Designing a minibinder against a NifU family protein

The target is a NifU family protein from Actinomycetota.

Target sequence: MLDEATIVLALDEVRSLVQADGGDMELVGLDADSVRLRLVLEGASCEECVMPRDFLEQIALDVLKRNVPGVAAVSIDDPREHPGYVPSEH

Starting binder sequence: SKYERRARRLLKVIRQNLEHAETFAKSNLATELKVKAAKKFLARHDAMAARYKREFPDQVTEDAKEFIREKRKALKRLLREAKRQLAKEEAQ

Predicted complex (target, then binder):
């Protein structure tokens, strides 16, 4: 069983990458060996500048595997990939 | 103007692409993943540069060309260093 508090601490490194652009990352759910995240872009001045989803997933998975036993997968819900996405203008 | 703002925004995306590649290079990720990521960042750079030339042809100034060229050079350097490190690890 994955420990939520430990995962949140391990994700601080990943969050800092998107927070530099005004975005954030939220923990949405935990499964037996999977971590579900959501990319938050409403605060970002340049949403397209934020690192692509597949790269963010690679970093998050690496960070989590190193720090949290039992993590095998990470998925990120990225609104930039949703149908009808329109970048915010700031 | 909105056209000029969009051109500057794309150059900002090009700059940030390199900064993300640098973040990957400095991380504790496995070296094989760093090589894969560096190749993808370079391909992404080339796609964005082609988009800039296509969408904003009158904004392809000597300054913009130099900016794009220097970012590409840095990305190629990151890729070469990752490959060199991977080869070193495989020889050990």
């Amino acid at each position: 069983m994955l420990d939520e508090a430990t995962i949140v601490l391990a994700l601080d490194e990943v969050r800092s990458l998107v927070q530099a652009d005004g975005g954030d990352m939220e923990l949405v759910g935990l499964d037996a060996d999977s971590v579900r995240l959501r990319l938050v872009l409403e605060g970002a001045s340049c949403e397209e500048c934020v690192m692509p989803r597949d790269f963010l997933e690679q970093i998050a998975l690496d960070v989590l595997k190193r720090n949290v036993p039992g993590v095998a997968a990470v998925s990120i819900d990225d609104p930039r990939e949703h149908p009808g996405y329109v970048p915010s203008e700031h | 103007s909105k056209y000029e703002r969009r051109a500057r925004r794309l150059l900002k995306v090009i700059r940030q692409n390199l900064e993300h590649a640098e973040t990957f290079a400095k991380s504790n990720l496995a070296t094989e993943l760093k090589v894969k990521a560096a190749k993808k960042f370079l391909a992404r750079h080339d796609a964005m540069a082609a988009r800039y030339k296509r969408e904003f042809p009158d904004q392809v100034t000597e300054d913009a060309k130099e900016f794009i060229r220097e970012k590409r050079k840095a990305l190629k350097r990151l890729l070469r260093e990752a490959k060199r490190q991977l080869a070193k690890e495989e020889a050990q």

All structures and binding effects described here are predictions, not measurements.

1. The starting binder is the first template, and K2N replaces a lysine near the beginning of its helix 1 with asparagine. Predicted binding is essentially unchanged. Neither side chain keeps a contact with the target, so removing this positive charge appears to cost the interface nothing. The template keeps K2.

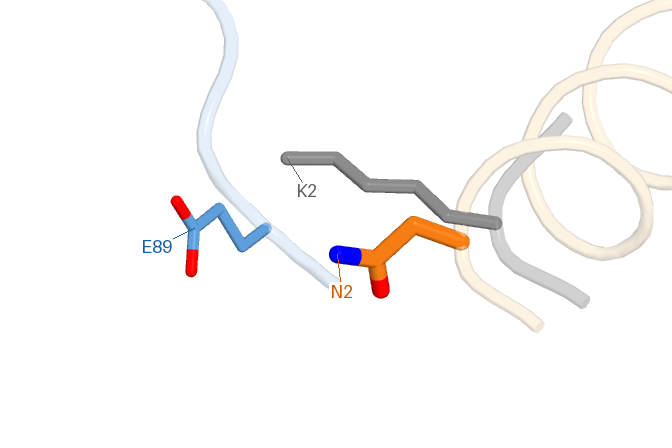
K2N and target E89, with the old side chain in gray, the new one in orange and the target residue in blue. Dashes in these pictures mark polar contacts in a single prediction; only those that persist from model to model count as bonds in the text.

2. F24E swaps a phenylalanine in binder helix 1 for glutamate, and is predicted to destabilize the complex severely. The template's ring rests against target M51 and I59, both hydrophobic. The candidate cannot be placed reliably on the target, so its contacts are unknown. A likely explanation is that a charged carboxylate is costly to pull out of water and gets nothing in return from this greasy patch. The mutation is dropped.

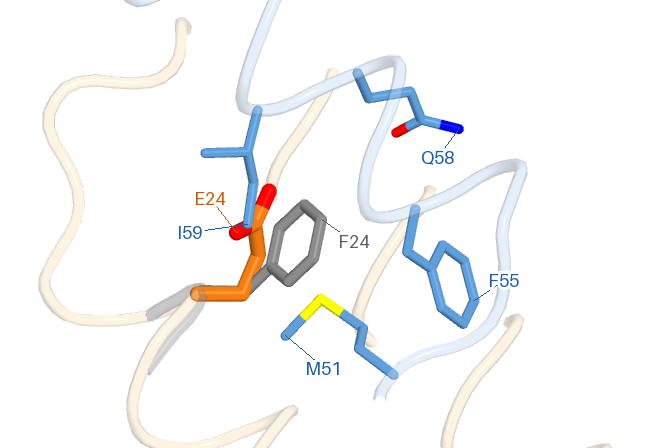
F24E, with the candidate laid onto the template's pose beside target M51, F55, Q58 and I59.

3. L29E puts a glutamate in the loop after binder helix 1, and the candidate performs on a par with the template in silico. Leucine lies against target I59 and D62. Glutamate instead forms a salt bridge with target R66, but also comes close to the negative charge of target E13, and binder F24 loses touch with target M51. The gain and the losses may cancel, and L29 stays.

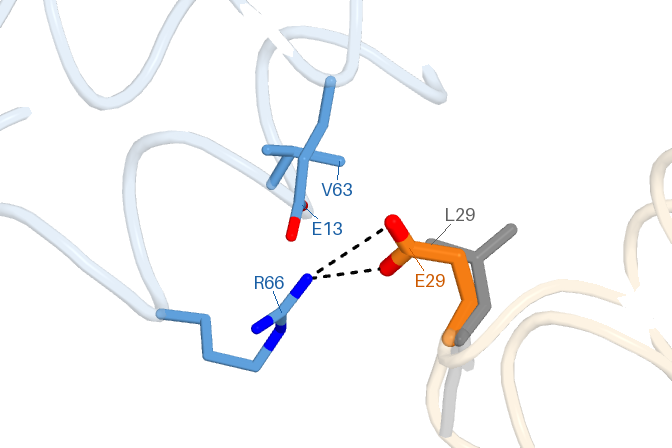
L29E, with the old binder laid onto the new pose beside target E13, V63 and R66.

4. R9M, in binder helix 1, leaves predicted binding about where it was. Arginine only grazes target C46 and S88, whereas methionine settles against C46. Elsewhere, binder F24 picks up a contact with target L17. This extra nonpolar contact brings no clear benefit, and the template retains R9.

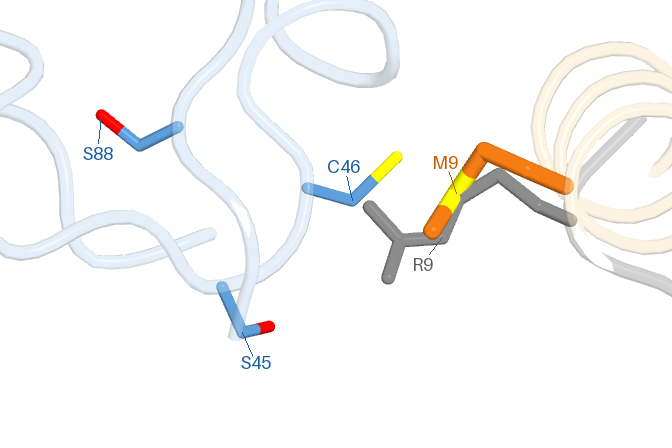
R9M shown with target S45, C46 and S88.

5. Q16R exchanges a glutamine in binder helix 1 for arginine, and is predicted to stabilize the complex greatly. A hydrogen bond to target D21 becomes a salt bridge, while the contact with target C49 is preserved. Binder R9 also gains a hydrogen bond to the backbone of target S88, and binder F24 meets target Q58. Arginine probably suits the site because its charged tip complements the aspartate while its long stem can still lie along the cysteine. This candidate becomes the template.

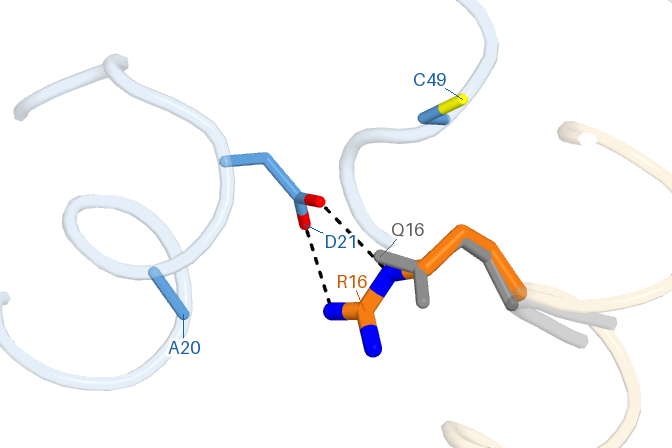
Q16R shown with target A20, D21 and C49.

6. R44K trades arginine for lysine in binder helix 2. The candidate is expected to be a much weaker binder. Both side chains are positive and both sit against target P52, so the contacts do not explain the drop. Arginine's flat guanidinium group may offer a fit or a hydrogen-bonding geometry that lysine's amine cannot match. R44 stays, a reminder that keeping the charge need not keep the function.

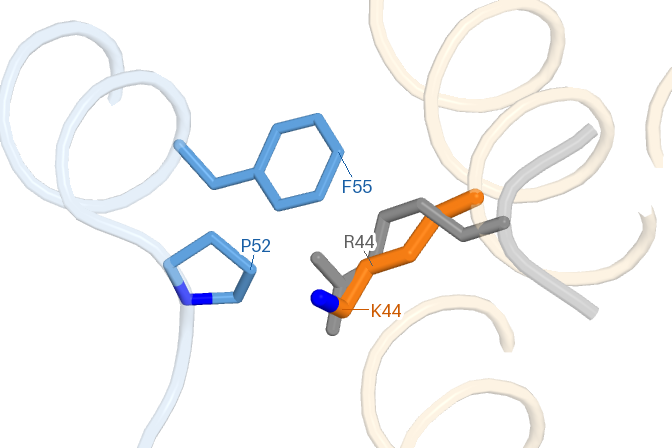
R44K beside target P52 and F55.

7. I68F introduces an aromatic ring into binder helix 3, with no appreciable effect on predicted binding. Neither isoleucine nor phenylalanine engages the target from here, so the added bulk has no partner across the interface. The template is unchanged.

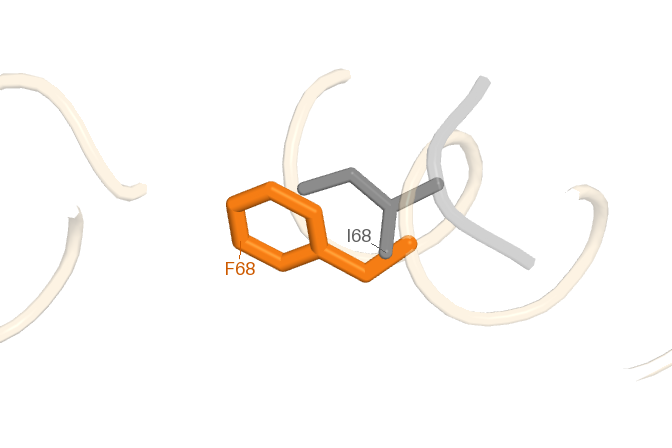
I68F, with no target residue near enough to be drawn.

8. A37L enlarges a small side chain in binder helix 2, and the candidate outperforms the template in silico. Alanine hardly reaches target F55, while leucine makes real contact with target I59, plausibly filling space over this hydrophobic patch. Nearby contacts shift too: binder H20 gains a hydrogen bond to target D21, and binder F24 and L33 meet target L17 and D62, respectively. In exchange, binder R9 and H20 lose their hydrogen bonds to the target backbone at S88 and M51, and binder F24 leaves target F55. L37 joins R16 in the template.

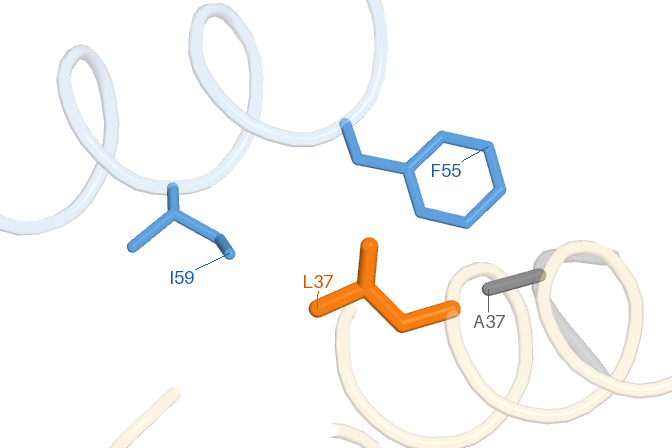
A37L beside target F55 and I59.

9. N28K and A50K add two lysines to the binder, one in the loop after helix 1 and one in helix 2. Together they leave predicted binding unchanged. Asparagine 28 only skims target E13 and R66, and its replacement finds no lasting partner. Position 50 stays out of the interface as either residue. Neither mutation is carried forward.

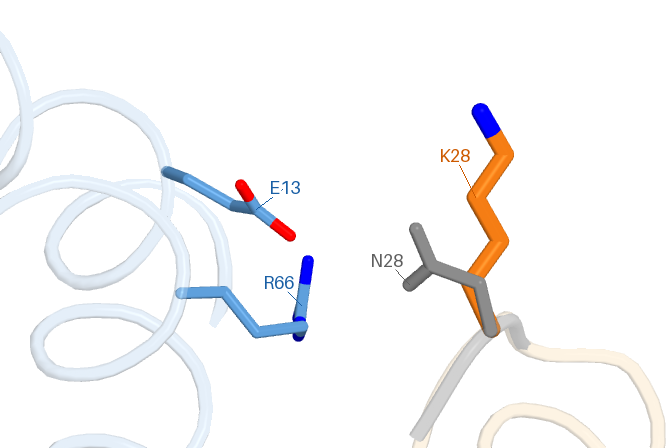
N28K shown with target E13 and R66.

10. With K36Q in binder helix 2, the complex is predicted to be about as stable as before. Lysine makes only glancing contact with target Q58, while glutamine forms a hydrogen bond to it. A new hydrogen bond need not be a net gain, perhaps because both partners must give up bonds to water to make it. The template keeps K36.

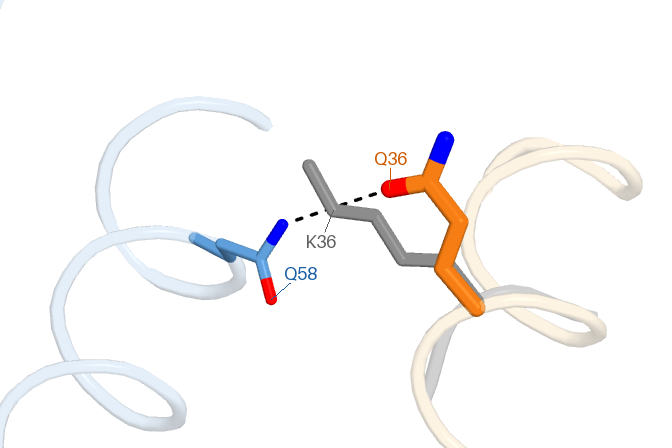
K36Q beside target Q58.

11. R6N shortens and neutralizes a side chain early in binder helix 1, and the candidate matches the template in silico. Neither residue holds on to the target, which suggests that this position contributes little to the interface. The mutation is set aside.

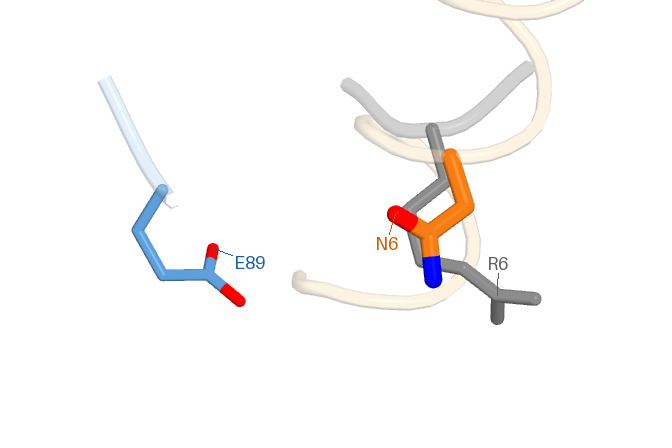
R6N shown with target E89.

12. F24V in binder helix 1 comes together with K40Q in helix 2, and predicted binding is improved. Phenylalanine contacts target L17, M51 and I59, whereas the smaller valine only brushes the last two. At position 40, glutamine gives up lysine's salt bridge with target D54, keeps the contact with target F55 and adds a hydrogen bond to target Q58. Binder L37 now rests on F55 as well. Helix 2 may be seating better, but neither mutation is tested alone, so the credit belongs to the pair. Valine, unlike the earlier glutamate, keeps position 24 nonpolar, which may be why it is tolerated. Both mutations enter the template.

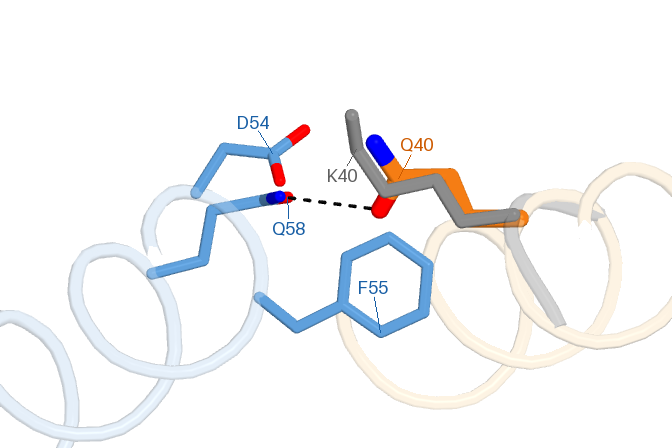
K40Q beside target D54, F55 and Q58.

13. R9K substitutes lysine for arginine in binder helix 1. The candidate is expected to bind about as well as the template. Both side chains lie against target C46, as methionine did earlier, so a long, flexible chain seems sufficient for that contact whatever its tip. R9 remains.

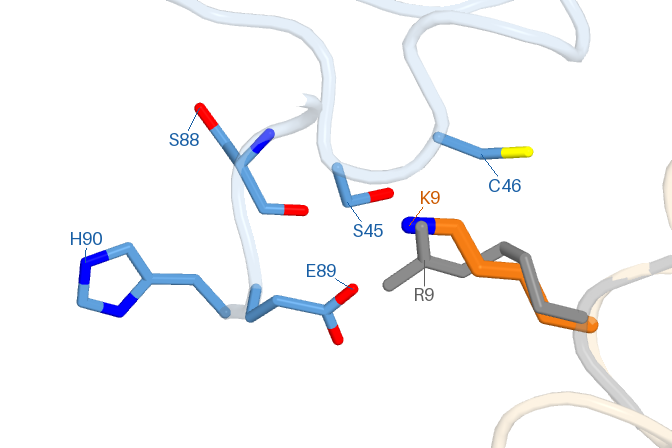
R9K among target S45, C46, S88, E89 and H90.

14. L37R places an arginine in binder helix 2, and the candidate underperforms in silico. Leucine covers target F55 and I59, but arginine turns to target Q58, lying against it and forming a hydrogen bond. Binder L29 also loses target I59, binder L33 loses target Q58, and binder R44 loses its hydrogen bond to the backbone of target E48. Taken with the alanine result, this suggests that position 37 needs hydrophobic bulk, since length alone does not serve. The template keeps L37.

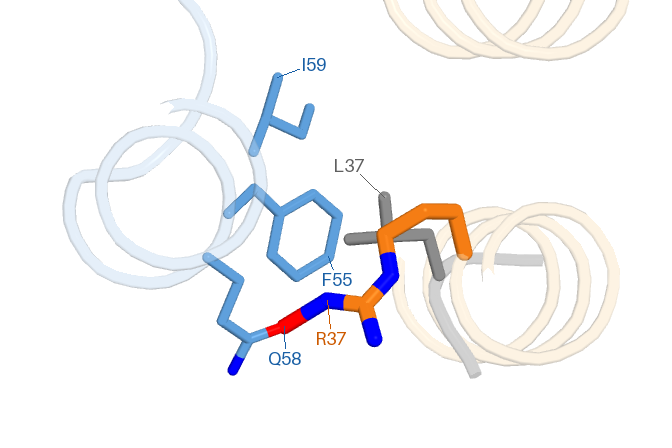
L37R beside target F55, Q58 and I59.

15. K2Q, near the start of binder helix 1, makes no real difference to predicted binding. In the current template the lysine has a marginal contact with target E89, and glutamine has no persistent one. As with asparagine at this position, the charge looks dispensable. The mutation is not kept.

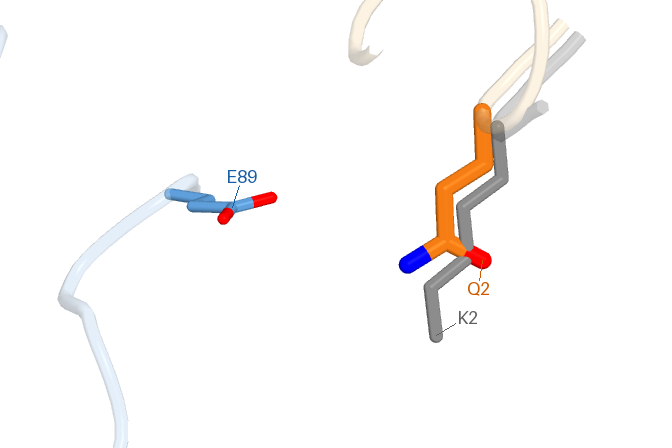
K2Q shown with target E89.

16. R8K in binder helix 1 is paired with A50K in helix 2, and the combination is predicted neither to stabilize nor to destabilize the complex. Both positions lack a regular partner on the target before and after the change, in line with the earlier candidate that carried A50K. The template stays as it is.

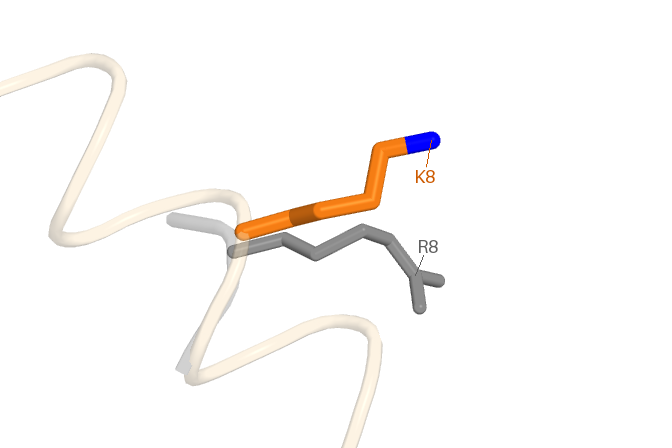
R8K, with no target residue close enough to show.

17. N28E in the binder's loop and R51Q in helix 2 together shift its charge in the negative direction. The candidate performs level with the template in silico. Position 28 remains at the edge of contact with target R66. Glutamine 51 loses the salt bridge to target E48, but binder R9 forms one with that same glutamate. One arginine may be standing in for the other, although the paired mutations leave their separate effects unresolved. Neither is adopted.

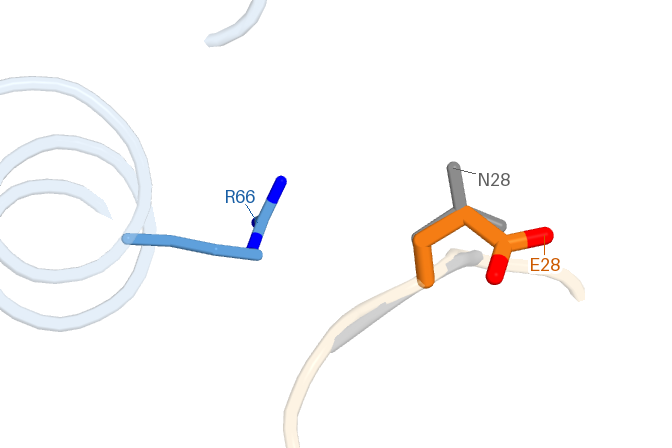
N28E shown with target R66.

18. K39E reverses a charge in binder helix 2, and predicted binding is unchanged. Although its neighbor Q40 is in the interface, position 39 makes no sustained contact with the target as either residue. Adjacent side chains on a helix point about 100 degrees apart, which probably explains the tolerance. K39 is retained.

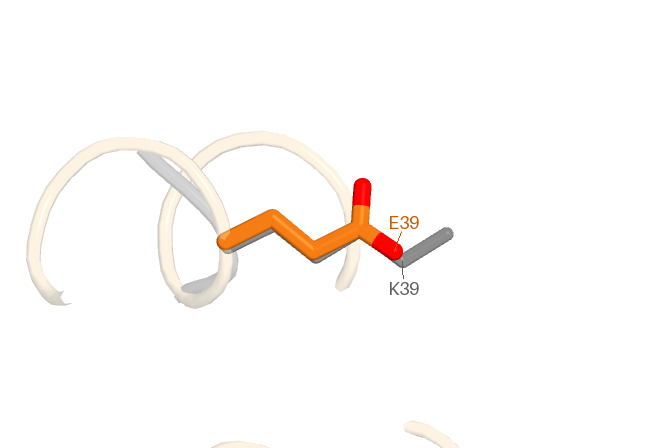
K39E, with no target residue within drawing range.

The best design overall is candidate 12, which carries Q16R, F24V, A37L and K40Q. It is expected to be a much stronger binder than the starting design, and its interface is predicted with confidence.

Final binder sequence: SKYERRARRLLKVIRRNLEHAETVAKSNLATELKVKLAKQFLARHDAMAARYKREFPDQVTEDAKEFIREKRKALKRLLREAKRQLAKEEAQ

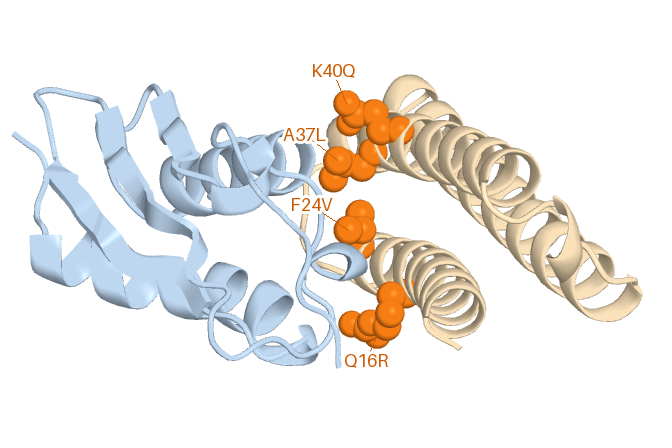
The whole final complex, with the target in pale blue, the binder in pale orange and the side chains that differ from the start as orange spheres.

The predictions favor a binder that covers the target's hydrophobic M51, F55 and I59 while supplying polar partners for its D21, E48 and Q58. On binder helix 1, the clearest preference is arginine at 16, pairing with target D21 and lying along C49. Binder H20 supports it by hydrogen bonding to target D21 and the C49 backbone while touching M51. Binder R9, K12 and V13 line the target loop around C46, E48 and C49, with methionine or lysine also acceptable at 9.

On binder helix 2, the predictions favor a sizeable nonpolar residue such as leucine at 37, against target F55 and I59. Binder L33, F41 and the loop residue L29 extend that surface. Arginine is strongly preferred over lysine at 44, where in the final design it contacts target P52 and F55 and hydrogen bonds to the E48 backbone. Glutamine at 40 and valine at 24 are favored as a pair. Binder R51 supplies a salt bridge to target E48, though binder R9 may be able to take over that role.

The changes to avoid, by these predictions, are glutamate at 24 and arginine at 37, both of which bring charge to the hydrophobic patch, and lysine at 44. The mutations tried at binder positions 2, 6, 8, 28, 36, 39, 50 and 68, on the rim of the interface or outside it, leave predicted binding much the same.